# Designing a minibinder against a Hymenobacteraceae toxin

## The starting design

The starting design is a helical minibinder of 79 residues that rests mainly on its third and fourth helices. Its target is a toxin from Hymenobacteraceae, possibly a single domain of the full protein.

Target sequence: MGTEQTRMPFLEEVEEFLKELHFKIGFRDNVFFEDDRLKNRLALAELRDWGYTGQDRIKFIQSLTVANYSEGPKADNQNIPSQGNLWIFGLVIQSQFKKKKKLEYYIKVQLGSPDSNVVCISFHPAESPIQYPKLRSQKATI

Starting binder sequence: VHFDFSDPRAFEPAGALGYAYAKEGRFDDFLDLYRQAEDLSEEAGKEFISAFRRSAAKDKAVRLRVYDVLMAYKAEQQQ

All structures and binding effects described here come from computational prediction, and none is a laboratory measurement.

Binder helix 4 runs along a helical stretch of the target. Its K60, R63 and D68 form salt bridges with target E16, E20 and K19, respectively. Binder L64 lies against E16 and K19, while Y67 hydrogen-bonds to E20 and touches F23. Further along, binder L70 and M71 meet target F23, and binder Y34, I49, L70 and K74 gather around target F27. From helix 3, binder R53 sits close to target K24 and hydrogen-bonds to the backbone of P114, in a target loop.

Each mutant carries one substitution and is compared with its parent, the best design up to that point.

## R63->N

With R63->N in binder helix 4, predicted affinity falls. The parent's arginine forms a salt bridge with target E20, whereas the mutant cannot be placed on the target with confidence, so its contacts are unknown. Asparagine is shorter and neutral, and the loss of the charge pair is a plausible cause. The starting design remains the parent.

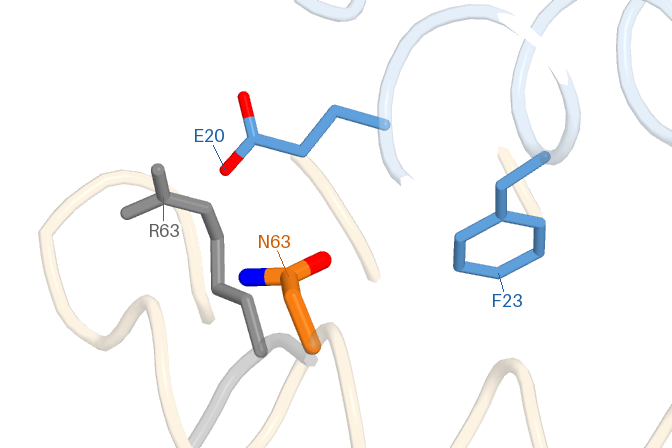
R63->N near target E20 and F23, with the old side chain in gray, the new one in orange and target residues in blue. These views use one predicted model apiece and draw its polar contacts as dashes; only those that persist from model to model count as bonds in the text.

## I49->L

The helix 3 substitution I49->L leaves predicted affinity about the same. Both side chains lie against target F27, as suits two hydrophobic residues of equal size. Elsewhere, binder K46 gains a hydrogen bond to the backbone of target R28 and binder K60 settles against E16, without a net benefit. I49 stays.

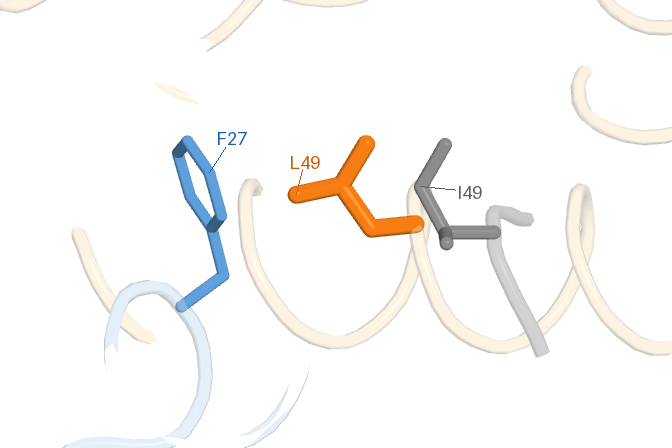
I49->L beside target F27.

## M71->F

The M71->F mutant is predicted to bind more tightly. In helix 4, methionine touches target F23, yet the phenylalanine makes no consistent contact with the target in this model. An aromatic ring is chemically reasonable near F23, but the contacts do not explain the gain. This mutant becomes the parent.

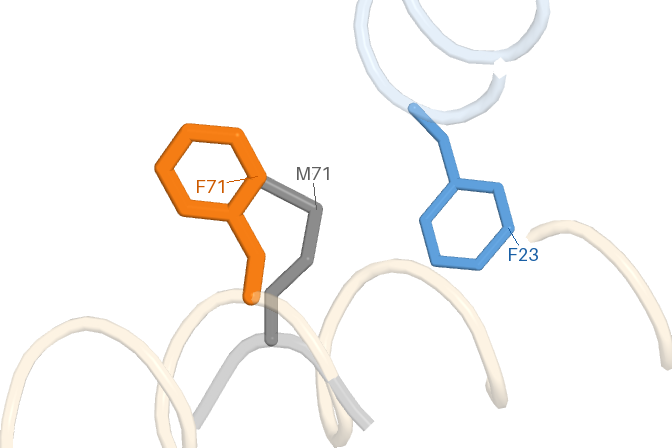
M71->F with target F23.

## R54->N

R54->N, in helix 3, is expected to hurt binding. In the current parent, R54 makes a salt bridge with D115 of the target loop. With asparagine, the prediction gives no reliable binding arrangement. A short, neutral amide cannot reproduce the charge pair, which suggests that this bridge helps position helix 3. R54 is retained.

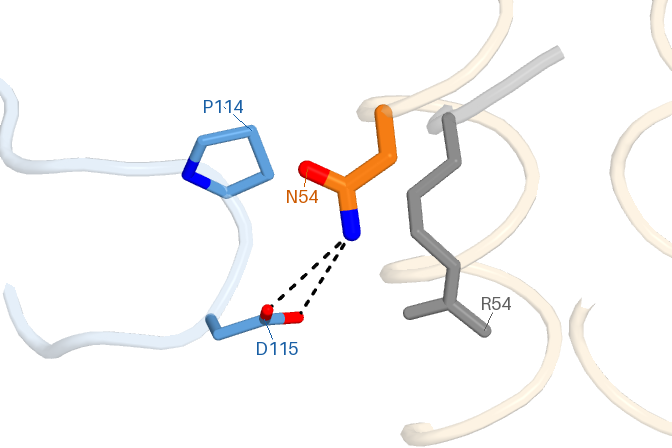
R54->N near target P114 and D115.

## R53->L

The modelled interface improves with R53->L. In the parent, this helix 3 arginine touches target P114 and forms a salt bridge with E20, but it also lies near the like charge of target K24. Leucine instead nestles against F23, P114 and D115. New contacts also appear along helix 4: binder R63 with target P114, Y67 with K19, and F71 with H22.

Relief of repulsion and better nonpolar packing probably outweigh the lost salt bridge. A charge pair has to be judged together with its neighbours. L53 joins F71 in the parent.

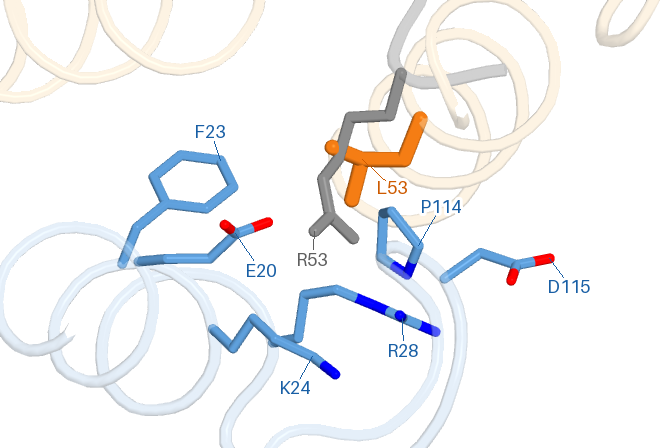
R53->L among target E20, F23, K24, R28, P114 and D115.

## L53->F

At the same position, L53->F ranks worse. Phenylalanine still meets target F23 and P114 but lacks leucine's contact with D115. Binder R63 also loses touch with P114, and D68 no longer rests against K19. Hydrophobicity alone is apparently insufficient here, and the larger, rigid ring may disturb the seating of helix 4. Leucine is kept.

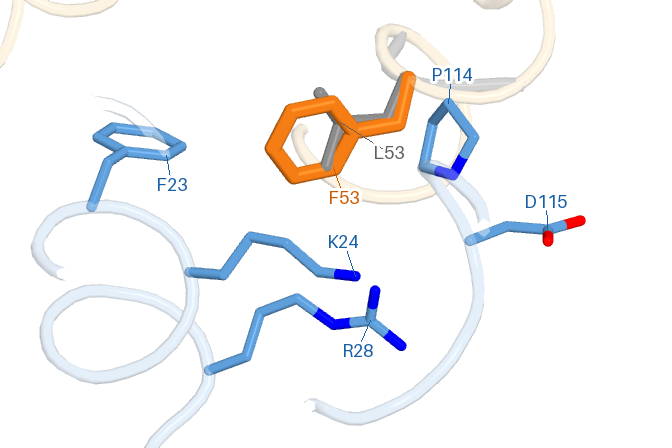
L53->F among target F23, K24, R28, P114 and D115.

## D29->E

D29->E, in binder helix 2, has no appreciable effect on predicted affinity. Neither side chain makes a persistent contact with the target. A neutral result is unsurprising for a substitution that preserves charge away from the interface, and the parent is unchanged.

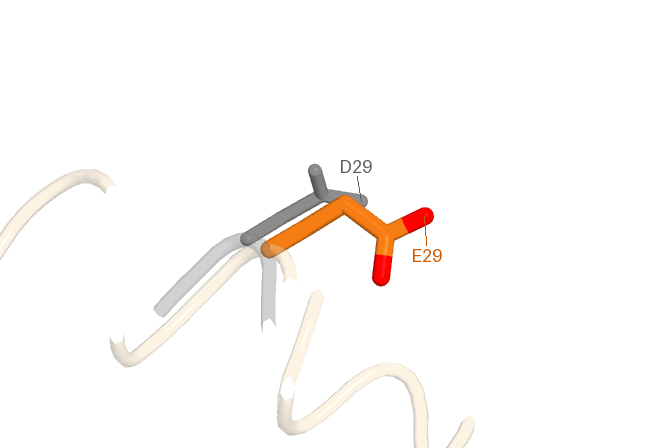
Binder substitution D29->E, with no target residue close enough to be drawn.

## R63->Y

The R63->Y mutant is predicted to bind more weakly. Tyrosine preserves the contact with target P114 but replaces the salt bridge to E20 with a hydrogen bond. The surroundings rearrange: binder K60 now pairs with E20 and L64 touches it, while Y67 loses its hydrogen bond to E20 and L53 loses contact with F23.

Both neutral replacements at position 63 fare worse than arginine. The likely preference is for a long, positive side chain facing E20, and R63 stays.

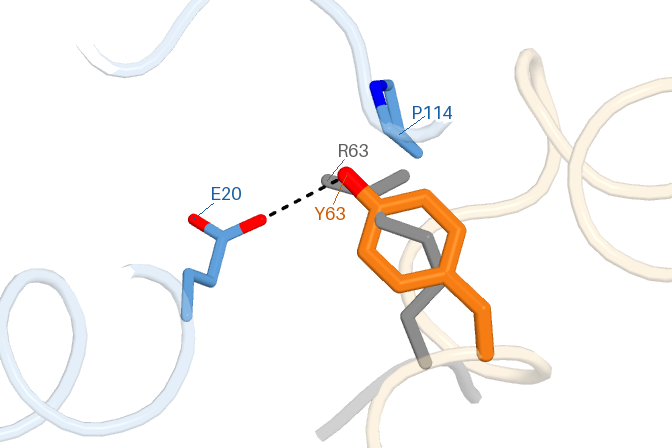
R63->Y beside target E20 and P114.

## L70->A

Predicted affinity rises sharply with L70->A in helix 4. Despite its small size, alanine keeps leucine's contacts with target F23 and F27. Binder Y34 now meets F27, a contact absent from the parent, and binder K46 and I49 both reach target R28. Binder L64 gives up its contact with K19.

The leucine may have acted as a wedge, so that trimming it lets helices 2 and 3 close in around F27 and R28. Removing atoms at one position can create contacts at others. The new parent carries R53->L/L70->A/M71->F.

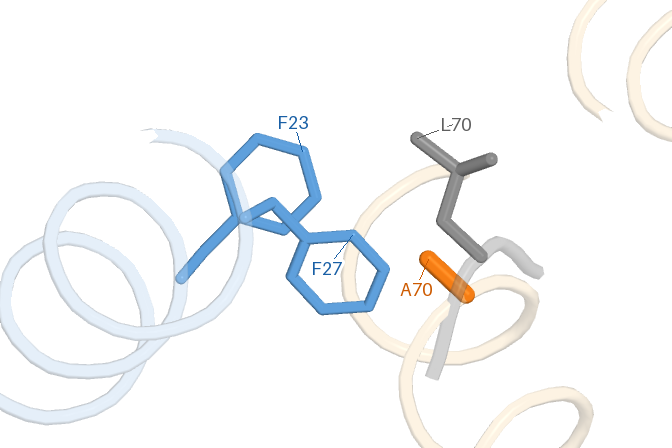
L70->A facing target F23 and F27.

## L64->R

With L64->R in helix 4, the modelled interface deteriorates greatly. Arginine keeps leucine's contact with target E16 and even adds a salt bridge to it, but binder D68 no longer lies against K19. Binder K60 already offers E16 a positive partner, and target K19 is nearby, so another positive charge may bring little while sacrificing leucine's nonpolar fit. L64 is retained.

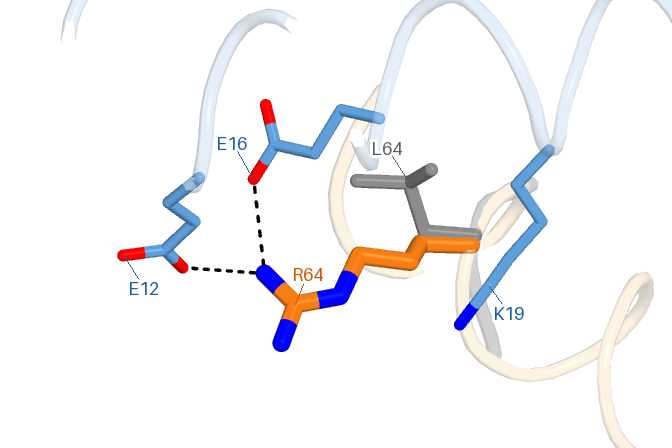
L64->R near target E12, E16 and K19.

## A57->S

A57->S ranks about level with the parent. The residue lies in the binder loop between helices 3 and 4, and both alanine and serine only graze target P114. The added hydroxyl seems to find no useful partner at this edge of the interface, and alanine stays.

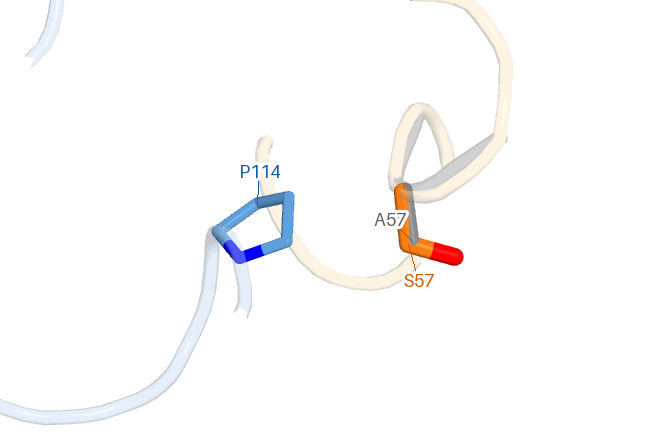
A57->S near target P114.

## K46->R

Predicted binding is essentially unchanged by K46->R in helix 3. Either side chain lies against target R28. Both are long, flexible and positive, so the contact probably relies on their hydrocarbon portions and tolerates either charged tip. The parent keeps K46.

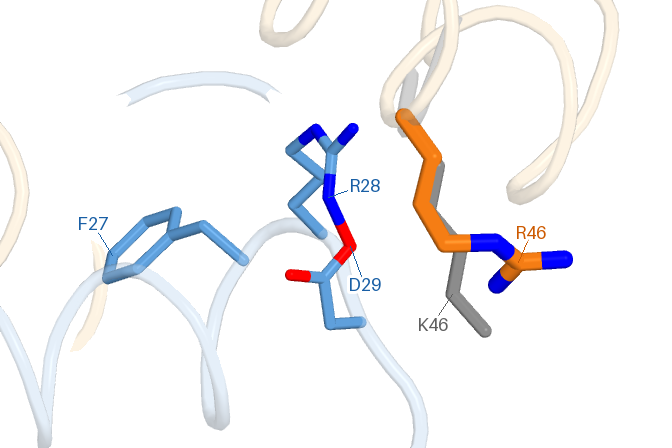
K46->R near target F27, R28 and D29.

## L64->V

L64->V is expected to hurt binding severely. Leucine rests against target E16, whereas valine loses that contact and only brushes K19. Valine is shorter, and its branching next to the backbone is less favourable in a helix.

Arginine has the reach and valine has the nonpolar character, yet both rank far below leucine. Position 64 appears to need the two properties together, so L64 remains.

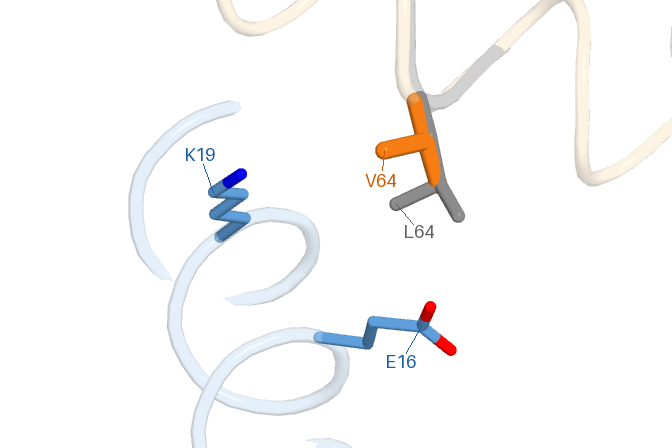
L64->V beside target E16 and K19.

## I49->N

Predicted affinity falls steeply with I49->N. In this parent, isoleucine contacts target F23, F27 and R28. Asparagine still touches F23 and hydrogen-bonds to the backbone of F27, but the packing against F27 and R28 disappears. Binder Y34 also loses F27, while L64 and F71 gain contacts with K19.

A polar amide among aromatic rings must shed water, and the hydrogen bond apparently does not repay that cost or the lost packing. Together with the earlier tolerance of leucine, this points to a hydrophobic requirement. I49 is kept.

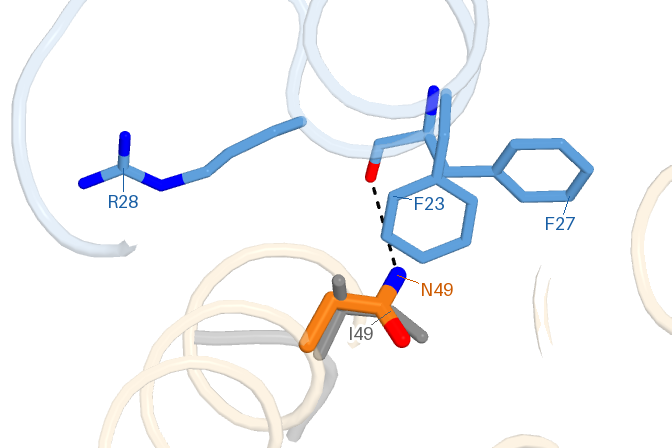
I49->N among target F23, F27 and R28.

## A70->V

The A70->V mutant ranks worse. Valine touches target F23 and F27 just as alanine does, but binder K46 and I49 both lose R28, and L53 loses F23. The R28 contacts are those that appeared when leucine was trimmed to alanine. This supports the inference that bulk at position 70 holds helix 3 away from the target, and alanine stays.

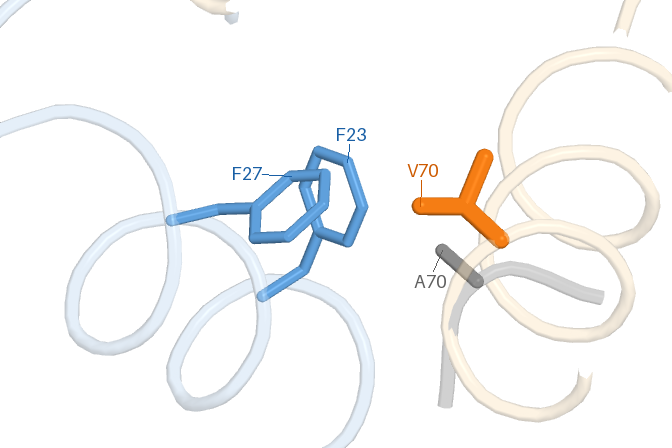
A70->V facing target F23 and F27.

## F71->E

F71->E weakens predicted binding. In the current parent, the ring lies against target H22, F23 and F27, whereas glutamate finds no lasting partner. Binder V66 gains a contact with F23, but K60 no longer rests against E16, nor D68 against K19. This largely aromatic surface probably suits a ring better than a carboxylate that prefers water. F71 is retained.

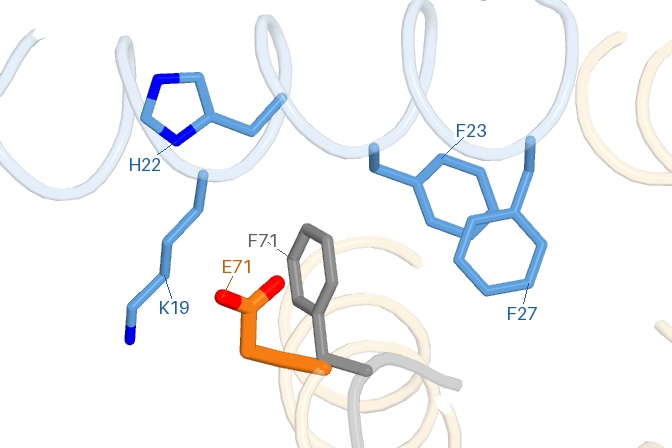
F71->E near target K19, H22, F23 and F27.

## K46->Y

The modelled interface deteriorates with K46->Y. Tyrosine extends lysine's contact with target R28 to include target F27 and D29, while binder K60 loses its packing against E16. Broader local contact thus fails to give a better design. Since arginine is tolerated, flexibility or positive charge may matter here, although the contacts do not settle the reason. K46 stays.

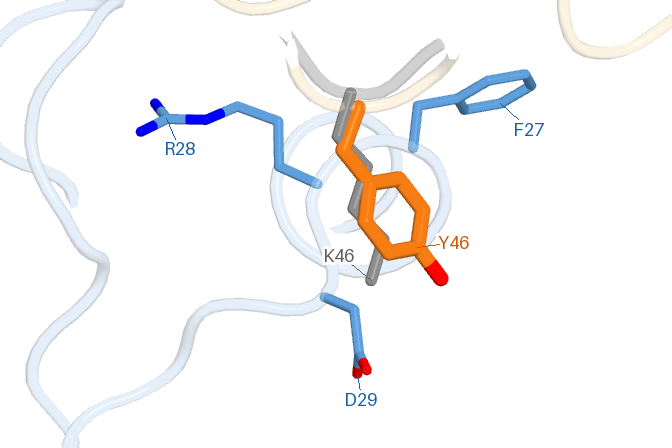
K46->Y beside target F27, R28 and D29.

## The final design

The best design carries R53->L/L70->A/M71->F. It ranks far better than the starting design, and its interface is predicted with confidence.

Final binder sequence: VHFDFSDPRAFEPAGALGYAYAKEGRFDDFLDLYRQAEDLSEEAGKEFISAFLRSAAKDKAVRLRVYDVAFAYKAEQQQ

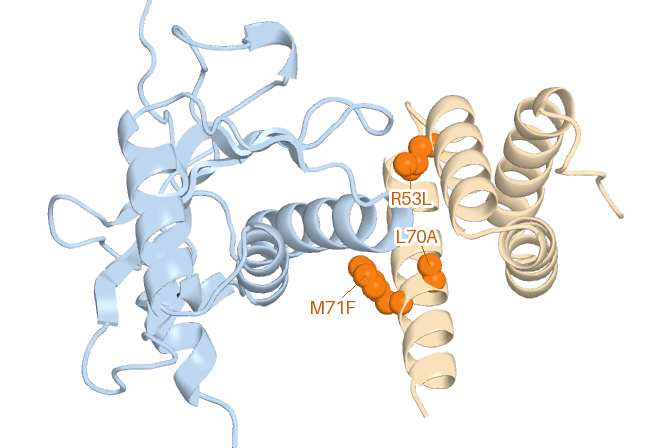
The final complex, with the target in pale blue, the binder in pale orange and the side chains that differ from the start as orange spheres.

## What this target wants from a binder

The predictions favor a close hydrophobic fit around target F23 and F27. Binder position 49 suits isoleucine, with leucine tolerated in the starting design. Position 53 suits leucine against F23 and P114, position 70 a small alanine, and position 71 a phenylalanine reaching H22, F23 and F27. Binder Y34, Y67 and K74 complete this patch, although they are not varied here.

Around it, the predictions favor arginines at binder positions 54 and 63, paired with target D115 and E20, and leucine at 64 against E16. Lysine or arginine serves at 46, beside target R28. The final model also has untested polar links from binder K60 to E16, Y67 to E20, D68 to K19 and S50 to R28.

The models argue against extra bulk at 70, arginine or phenylalanine at 53, asparagine at 49, glutamate at 71 and tyrosine at 46. They also disfavor neutral replacements for the arginines at 54 and 63, and a shorter or positive side chain at 64. A new salt bridge or hydrogen bond is unlikely to help predicted binding if it disrupts the packing around it.